# A minibinder for a DUF3846 domain

The target is a DUF3846 domain-containing protein from Eubacteriales: MLVEPFSKPKMITIENNYQAISEIICGDVDEYMPFEDDVALLCNADGKRLSLSASHTVTDTETGKTEIIYGSFILVGASEFDTEYHSLDDDLIDKYMDLFSK

The starting design is a 93-residue helical minibinder: SARFVALFEQLFELIEASKNMSDEELKRLGYTQRRLRFDILRTIKDKDMMSKAERTLRGIFAAIQAGEDTGKIAIEARQLYEDIAAVMEAESQ

Computed backbone of the complex, before any changes:
Amino acid sequence: MLVEPFSKPKMITIENNYQAISEIICGDVDEYMPFEDDVALLCNADGKRLSLSASHTVTDTETGKTEIIYGSFILVGASEFDTEYHSLDDDLIDKYMDLFSK
Amino acid sequence: SARFVALFEQLFELIEASKNMSDEELKRLGYTQRRLRFDILRTIKDKDMMSKAERTLRGIFAAIQAGEDTGKIAIEARQLYEDIAAVMEAESQ
């Protein structure tokens, strides 16, 4: 799921590799795991330094800490057990499409 | 390059630590391994080397999580380190 600043989220299909993700993010990639679900957030590692547009805020469900995500980001399926990303389940697609459409 | 060296030191430390980990502890390494893979890959400028390194790192991390022989894993990780370092040195010349 791709979320861009000032845009509704959309589903995308990309190769599961660093270069493909980095091309979408337009830079070096960082990962956050702030959600209660097995969902990873992939974003530009330098987004604040590069003055990218603030896209959304996310609150870590374990720590309560809030982060500003700068620029475009990708939501993918991942758990603490997965060494690889995978597609989001249909229920998670619906949940996160609704969450980031507001 | 100091960042590159530090990241591979972390990889070698993970490999060594994994020999004393239980199966449950090994399974929980997913985030750590994804993080370390991305951090290493973003130090590589050469796209062909980045692609090769990604494939090799995936193999290394799969072997760690499966509890495979750490001596063999360390040899593979050292070879990857040397391959990347050679490309970086060529780029600086």

The binder's second and third helices face a largely acidic site, comprising the target's region around Tyr18, a strand from Val29 to Glu31, and a loop from Ala78 to Tyr85. All structures and outcomes here are computed predictions, not measurements. Each step changes the running best and is compared with it.

## Along the second helix

Does F38H leave predicted binding intact? Yes, essentially untouched. The binder's Phe38 rests against target Tyr18, Val29 and Tyr85. Histidine gives up Val29 but keeps both tyrosines and hydrogen-bonds to Tyr85, while binder Arg42 gains a salt bridge with target Asp28. These shifts seem to balance, and the starting design remains the running best.

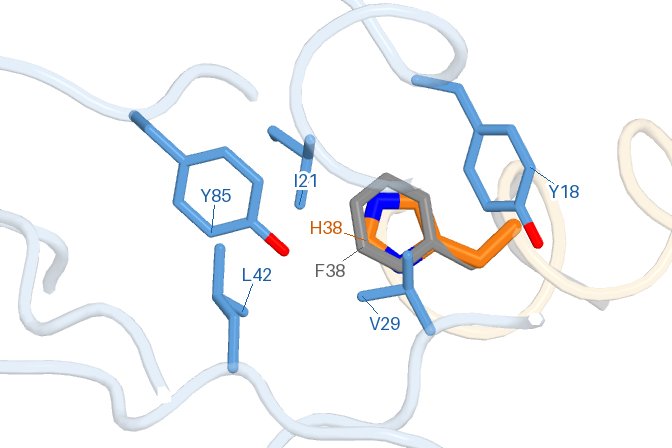
F38H near target Tyr18, Val29 and Tyr85, with the old side chain gray, the new one orange and target residues blue. Here and below, any dashes link polar atoms that lie close in one sampled model; the description keeps to bonds found in a majority of the models.

Is the interaction likely to be reinforced by Y31K+Q33I? Yes, likely reinforced, and both changes are carried forward. Tyr31 lay against target Glu31 and Met33; lysine only grazes Glu31, Glu80 and Asp82, though its charge may suit these acids. Isoleucine settles against target Thr83, which glutamine scarcely reached. Binder Gln65 loses its hydrogen bond to the target's Phe81 backbone. Neither change can be credited separately.

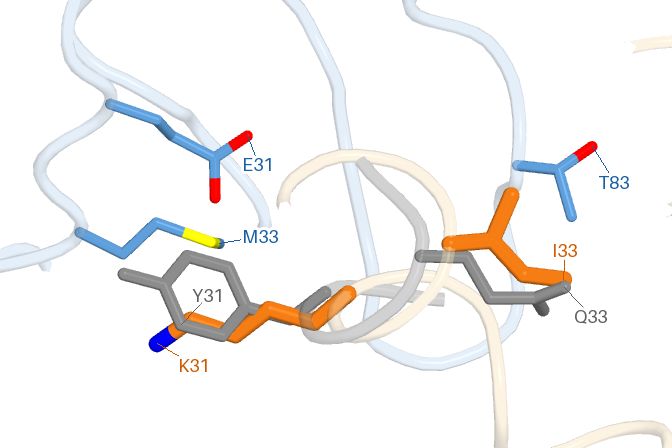
Y31K+Q33I beside target Glu31, Met33 and Thr83.

## Between the strand and the loop

Would R42I+E54W improve, impair or maintain binding? It likely impairs it severely, leaving no reliable model of the complex. Binder Arg42 contacted target Tyr18 and Asp28 and hydrogen-bonded to the Val29 backbone. Glu54, on the third helix, met target Asn17 and bonded to the Tyr18 backbone. Hydrophobic replacements probably cannot reproduce these bonds, but either change could be responsible.

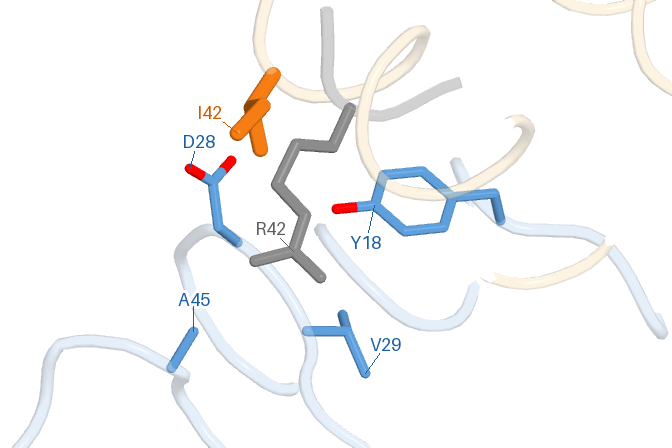
R42I laid onto the earlier design's pose, near target Tyr18, Asp28 and Val29.

Can I order R34Q without worrying about losing binding? No, predicted binding drops sharply, and the binder's placement becomes uncertain. Arg34 forms a salt bridge with target Glu31, hydrogen-bonds to the Ser79 and Asp82 backbones, and lies against Thr83 and Tyr85. Shorter and neutral, glutamine presumably cannot tie strand and loop together in this way.

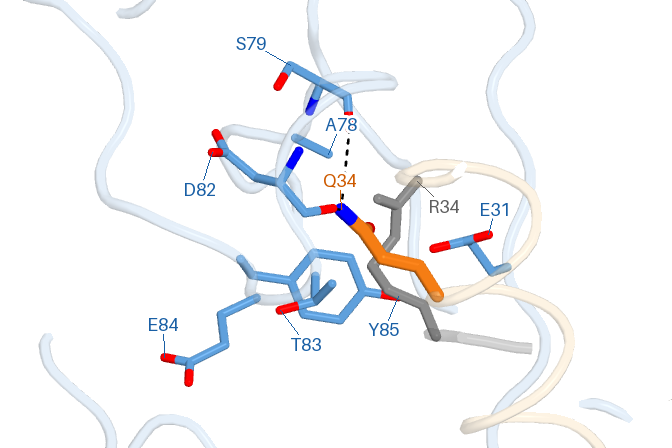
R34Q among target Glu31, Ser79, Asp82 and Tyr85.

Does L29F cost us anything? Yes, predicted binding weakens. Leu29 only brushed target Glu80, and phenylalanine finds no lasting partner. Binder Lys31 gains a backbone hydrogen bond with Glu80, while Arg28 loses its salt bridge to it. The ring may shift its neighbors, but the contacts offer no clear explanation.

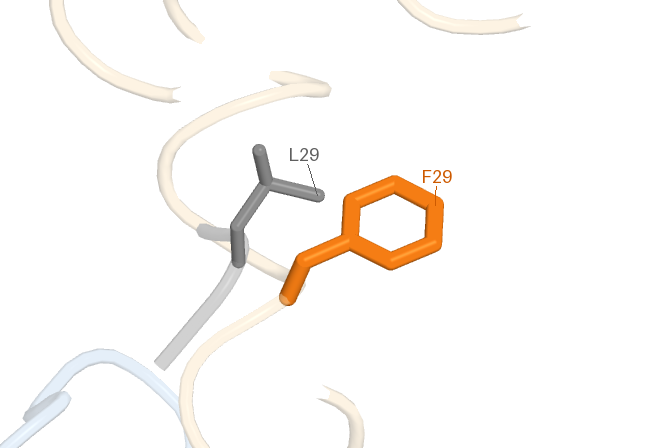
L29F, with no target residue close enough to be drawn.

## Around Tyr18 and the loop

Does M50G+R58F leave predicted binding intact? No, it greatly impairs it, and no convincing complex emerges. On the third helix, Met50 covered target Tyr18 and Gln19, while Arg58 bonded to the Asn16 backbone and paired with Glu84. Glycine removes packing and may loosen the helix, and phenylalanine has no charge to offer. Their separate effects are unknown.

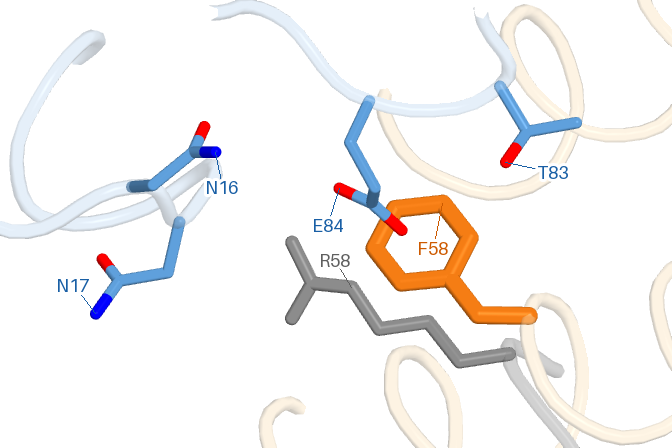
R58F laid onto the earlier design's pose, near target Asn16 and Glu84.

Is the interaction likely to be reinforced by L41M? No, likely badly undermined, with no dependable bound position. Binder Leu41 sits against target Tyr18. Methionine is also hydrophobic, but longer and unbranched, which suggests that exact shape matters here.

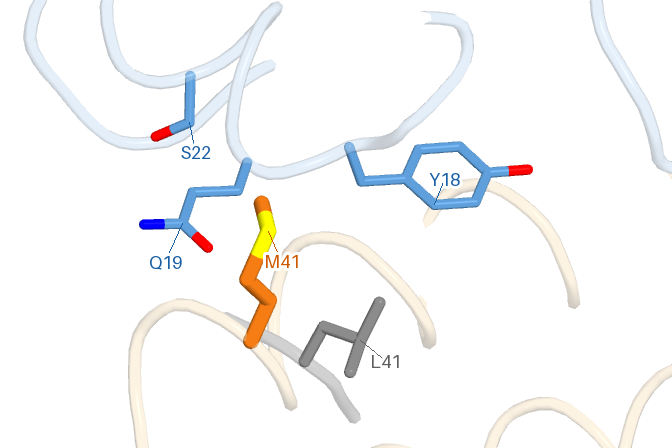
L41M near target Tyr18, Gln19 and Ser22.

Would G30V+K47L improve, impair or maintain binding? It likely impairs it. Gly30 makes a backbone-to-backbone hydrogen bond with target Glu80. Valine trades this for packing along Glu80 to Thr83, and binder Arg28 loses hold of Glu80 and Phe81. Lys47 skimmed target Gln19 and Glu23; leucine skims only Gln19. Despite some added packing by binder Arg34 and Phe38, valine may crowd the loop, though this pair cannot establish that.

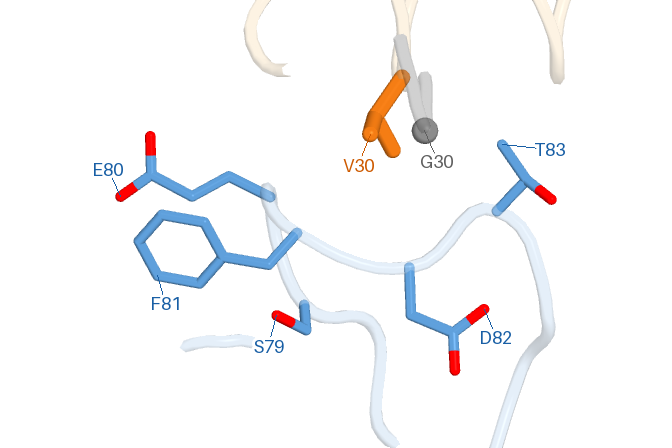
G30V against the target loop from Ser79 to Thr83.

Can I order E54D without worrying about losing binding? No, binding likely drops. Aspartate keeps the hydrogen bond to the target's Tyr18 backbone but loses glutamate's contact with Asn17. The charge is unchanged, so shorter reach is a plausible cause.

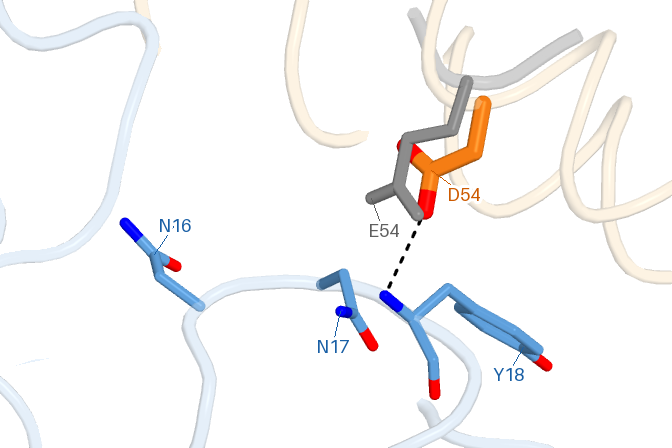
E54D beside target Asn16, Asn17 and Tyr18.

Does R28H+L41V cost us anything? Yes, much of the predicted binding is lost, and the docking becomes unreliable. Binder Arg28 paired with target Glu80 and leaned on Phe81, while Leu41 met Tyr18. Both replacements are shorter. The sensitivity seen with L41M makes valine a suspect, without clearing histidine.

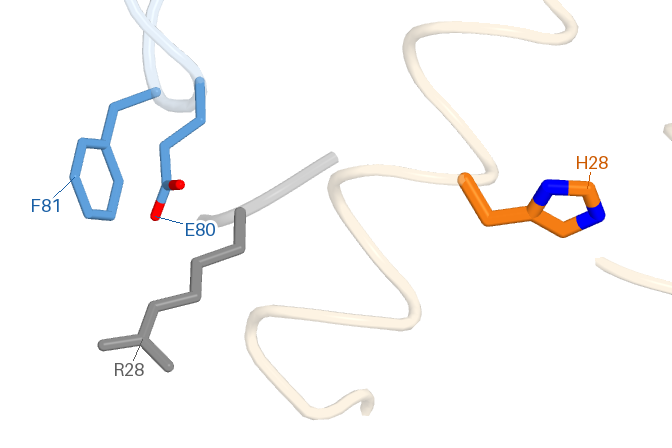
R28H laid onto the earlier design's pose, beside target Glu80 and Phe81.

Does K27I+G30N leave predicted binding intact? No, it impairs it heavily. Lys27 rested on target Phe81, whereas isoleucine just grazes Glu80. Asparagine replaces glycine's backbone bond with side-chain bonds to Thr83 and the Glu80 and Phe81 backbones, pressing along the loop. Binder Ile33 and Arg37, however, lose their contacts with Thr83. The new contacts may displace a better arrangement, though either change could contribute.

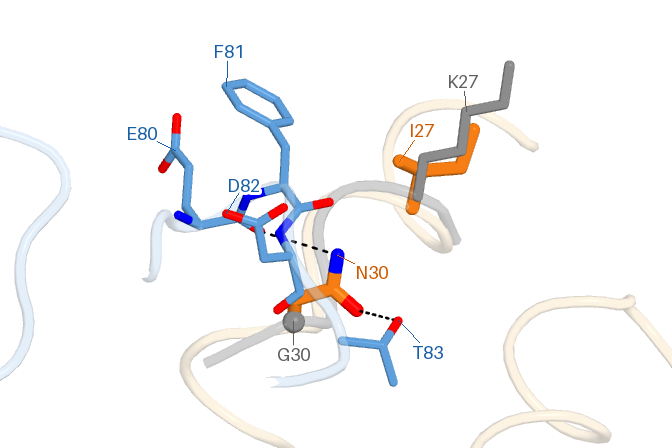
K27I+G30N along target Glu80, Phe81, Asp82 and Thr83.

## Facing the acidic residues

Is the interaction likely to be reinforced by R34W? No, likely severely undermined, and the model cannot place the binder with assurance. Tryptophan is large, but lacks arginine's charge for target Glu31 and its array of donors for the loop backbone. Size alone appears insufficient.

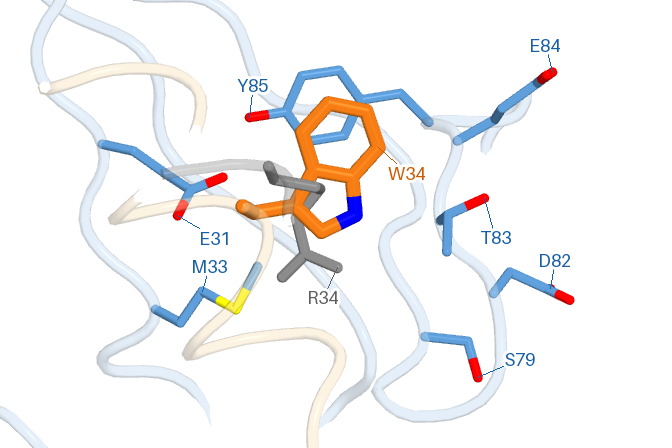
R34W among target Glu31, Ser79, Asp82 and Tyr85.

Would R58Q improve, impair or maintain binding? It likely impairs it. Glutamine loses arginine's bond to the target's Asn16 backbone and its salt bridge with Glu84, which it now hardly reaches. Binder Arg37 also loses its Glu84 salt bridge, suggesting that Arg58 helps organize this charged cluster.

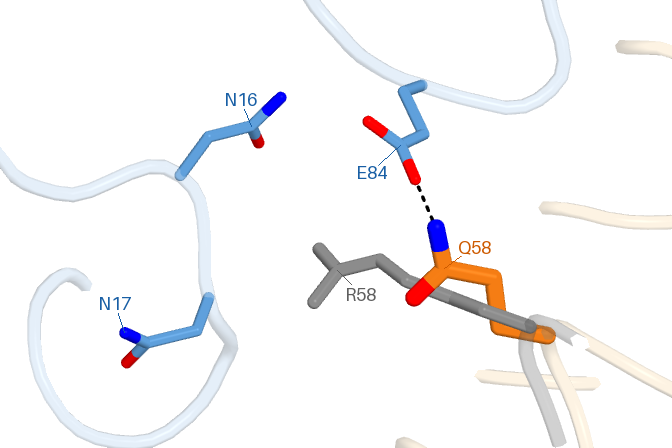
R58Q near target Asn16, Asn17 and Glu84.

Can I order R28K without worrying about losing binding? Yes, binding should hold steady, though the running best keeps arginine. Lysine still leans on target Phe81 but drops the Glu80 salt bridge. That bridge therefore seems dispensable, and its loss alone probably does not explain the earlier setbacks.

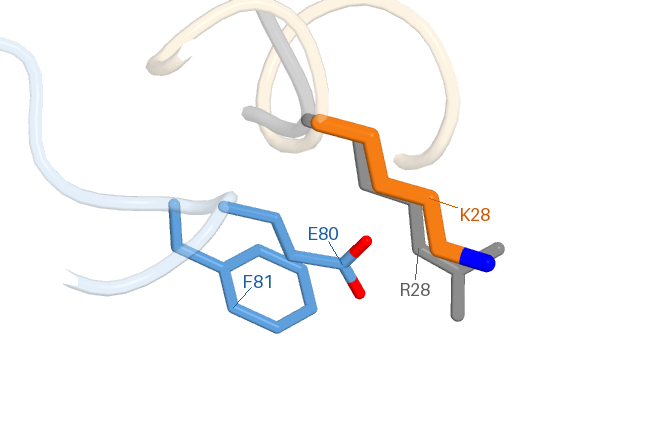
R28K beside target Glu80 and Phe81.

Does G30K+R34L cost us anything? Yes, the predicted loss is large, with no credible binding arrangement. Lysine adds bulk where glycine bonded to the target's Glu80 backbone, and leucine cannot supply arginine's bonds to Glu31 and the loop. Given the other replacements of binder Arg34, leucine alone might suffice to explain this.

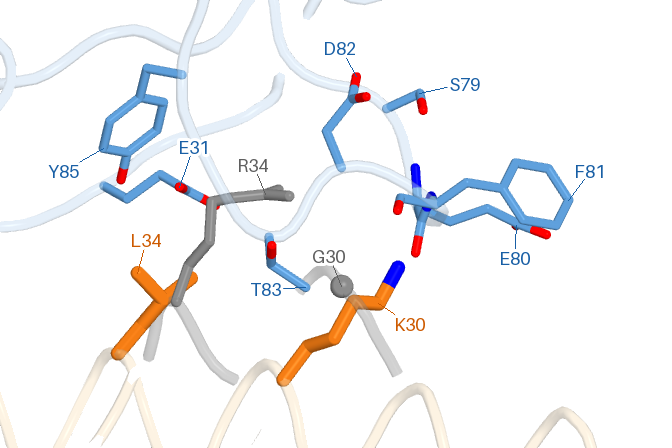
G30K+R34L laid onto the earlier design's pose, near target Glu31, Glu80 and Asp82.

## From the loop to the strand

Does G30T leave predicted binding intact? No, it impairs it. Threonine touches target Glu80 and Thr83 and bonds to the Glu80 backbone, but glycine's backbone-to-backbone bond disappears, as do binder Arg28's contacts with Glu80 and Phe81. This isolated change supports the idea that the loop needs the close approach glycine allows.

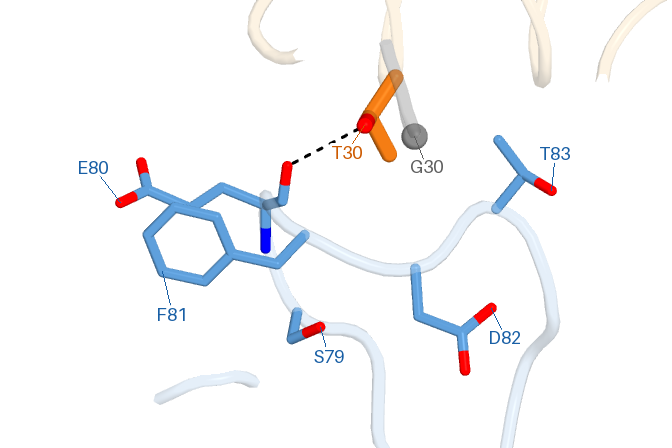
G30T against target Glu80, Phe81 and Thr83.

Is the interaction likely to be reinforced by F38I? Yes, likely greatly reinforced, and this becomes the running best. Isoleucine keeps phenylalanine's contact with target Val29 and gives up Tyr18 and Tyr85, while binder Arg42 gains a salt bridge with target Asp30. A compact, branched side chain may let the helix sit better against the strand. Histidine, by contrast, kept the tyrosines, lost Val29 and brought no gain.

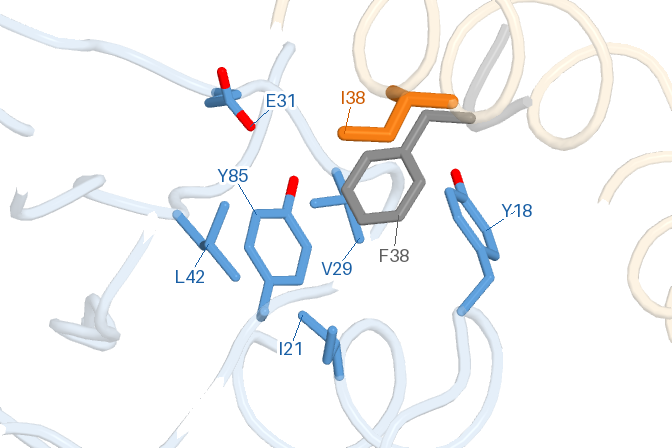
F38I near target Tyr18, Val29 and Tyr85.

Would R34M+R42H improve, impair or maintain binding? It likely impairs it drastically, leaving the complex poorly defined. Arg34 linked target Glu31 to the loop. Arg42 now paired with target Asp30, bonded to the Val29 backbone and touched Asp28 and Ala45. Methionine and largely neutral histidine probably cannot sustain these links, though their shares cannot be separated.

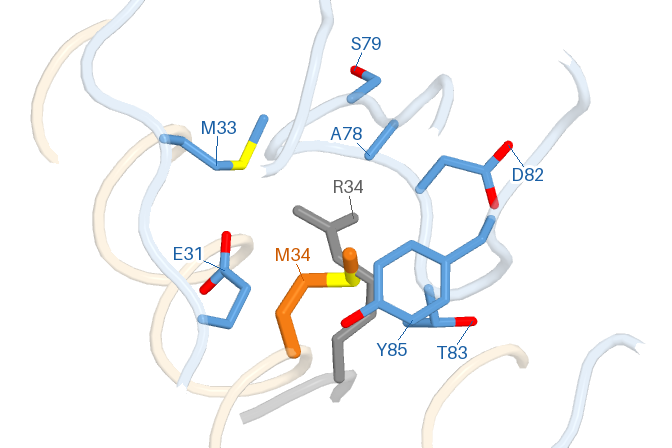
R34M near target Glu31, Ser79, Asp82 and Tyr85.

## What this target wants

The best design carries Y31K+Q33I+F38I and is predicted to bind far better than the start: SARFVALFEQLFELIEASKNMSDEELKRLGKTIRRLRIDILRTIKDKDMMSKAERTLRGIFAAIQAGEDTGKIAIEARQLYEDIAAVMEAESQ

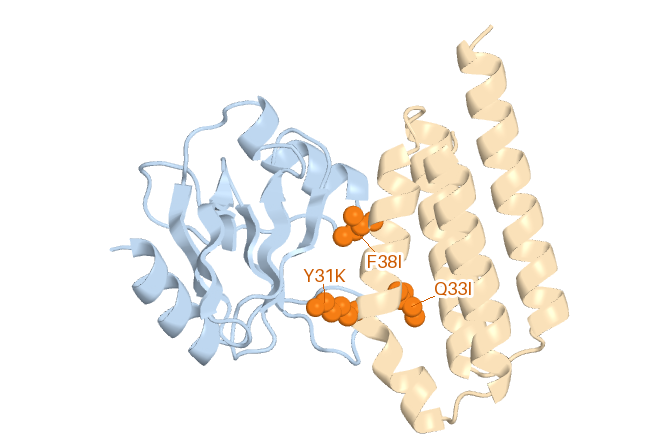
The final complex, with the target pale blue, the binder pale orange and side chains that differ from the start as orange spheres.

The predictions favor arginine at binder position 34, linking target Glu31 to the loop backbone, and at 58, reaching Asn16 and Glu84. Arg42 also looks worth keeping against the strand, although it was only replaced alongside other changes.

The favored packing comes from binder Ile38 against target Val29 and Leu41 against Tyr18, with Glu54 long enough to reach Asn17. Lys31 and Ile33 help as a pair, resting on target Met33 and Thr83 in the final model. Binder position 28 accepts arginine or lysine against Phe81, and position 30 is best left as glycine, close to the Glu80 backbone.

The predictions argue against neutral replacements at binder positions 34 and 58, any added bulk at 30, phenylalanine at 29, methionine at 41 and a shorter acid at 54. On this surface, fit and well-placed positive charge appear to matter more than extra contacts.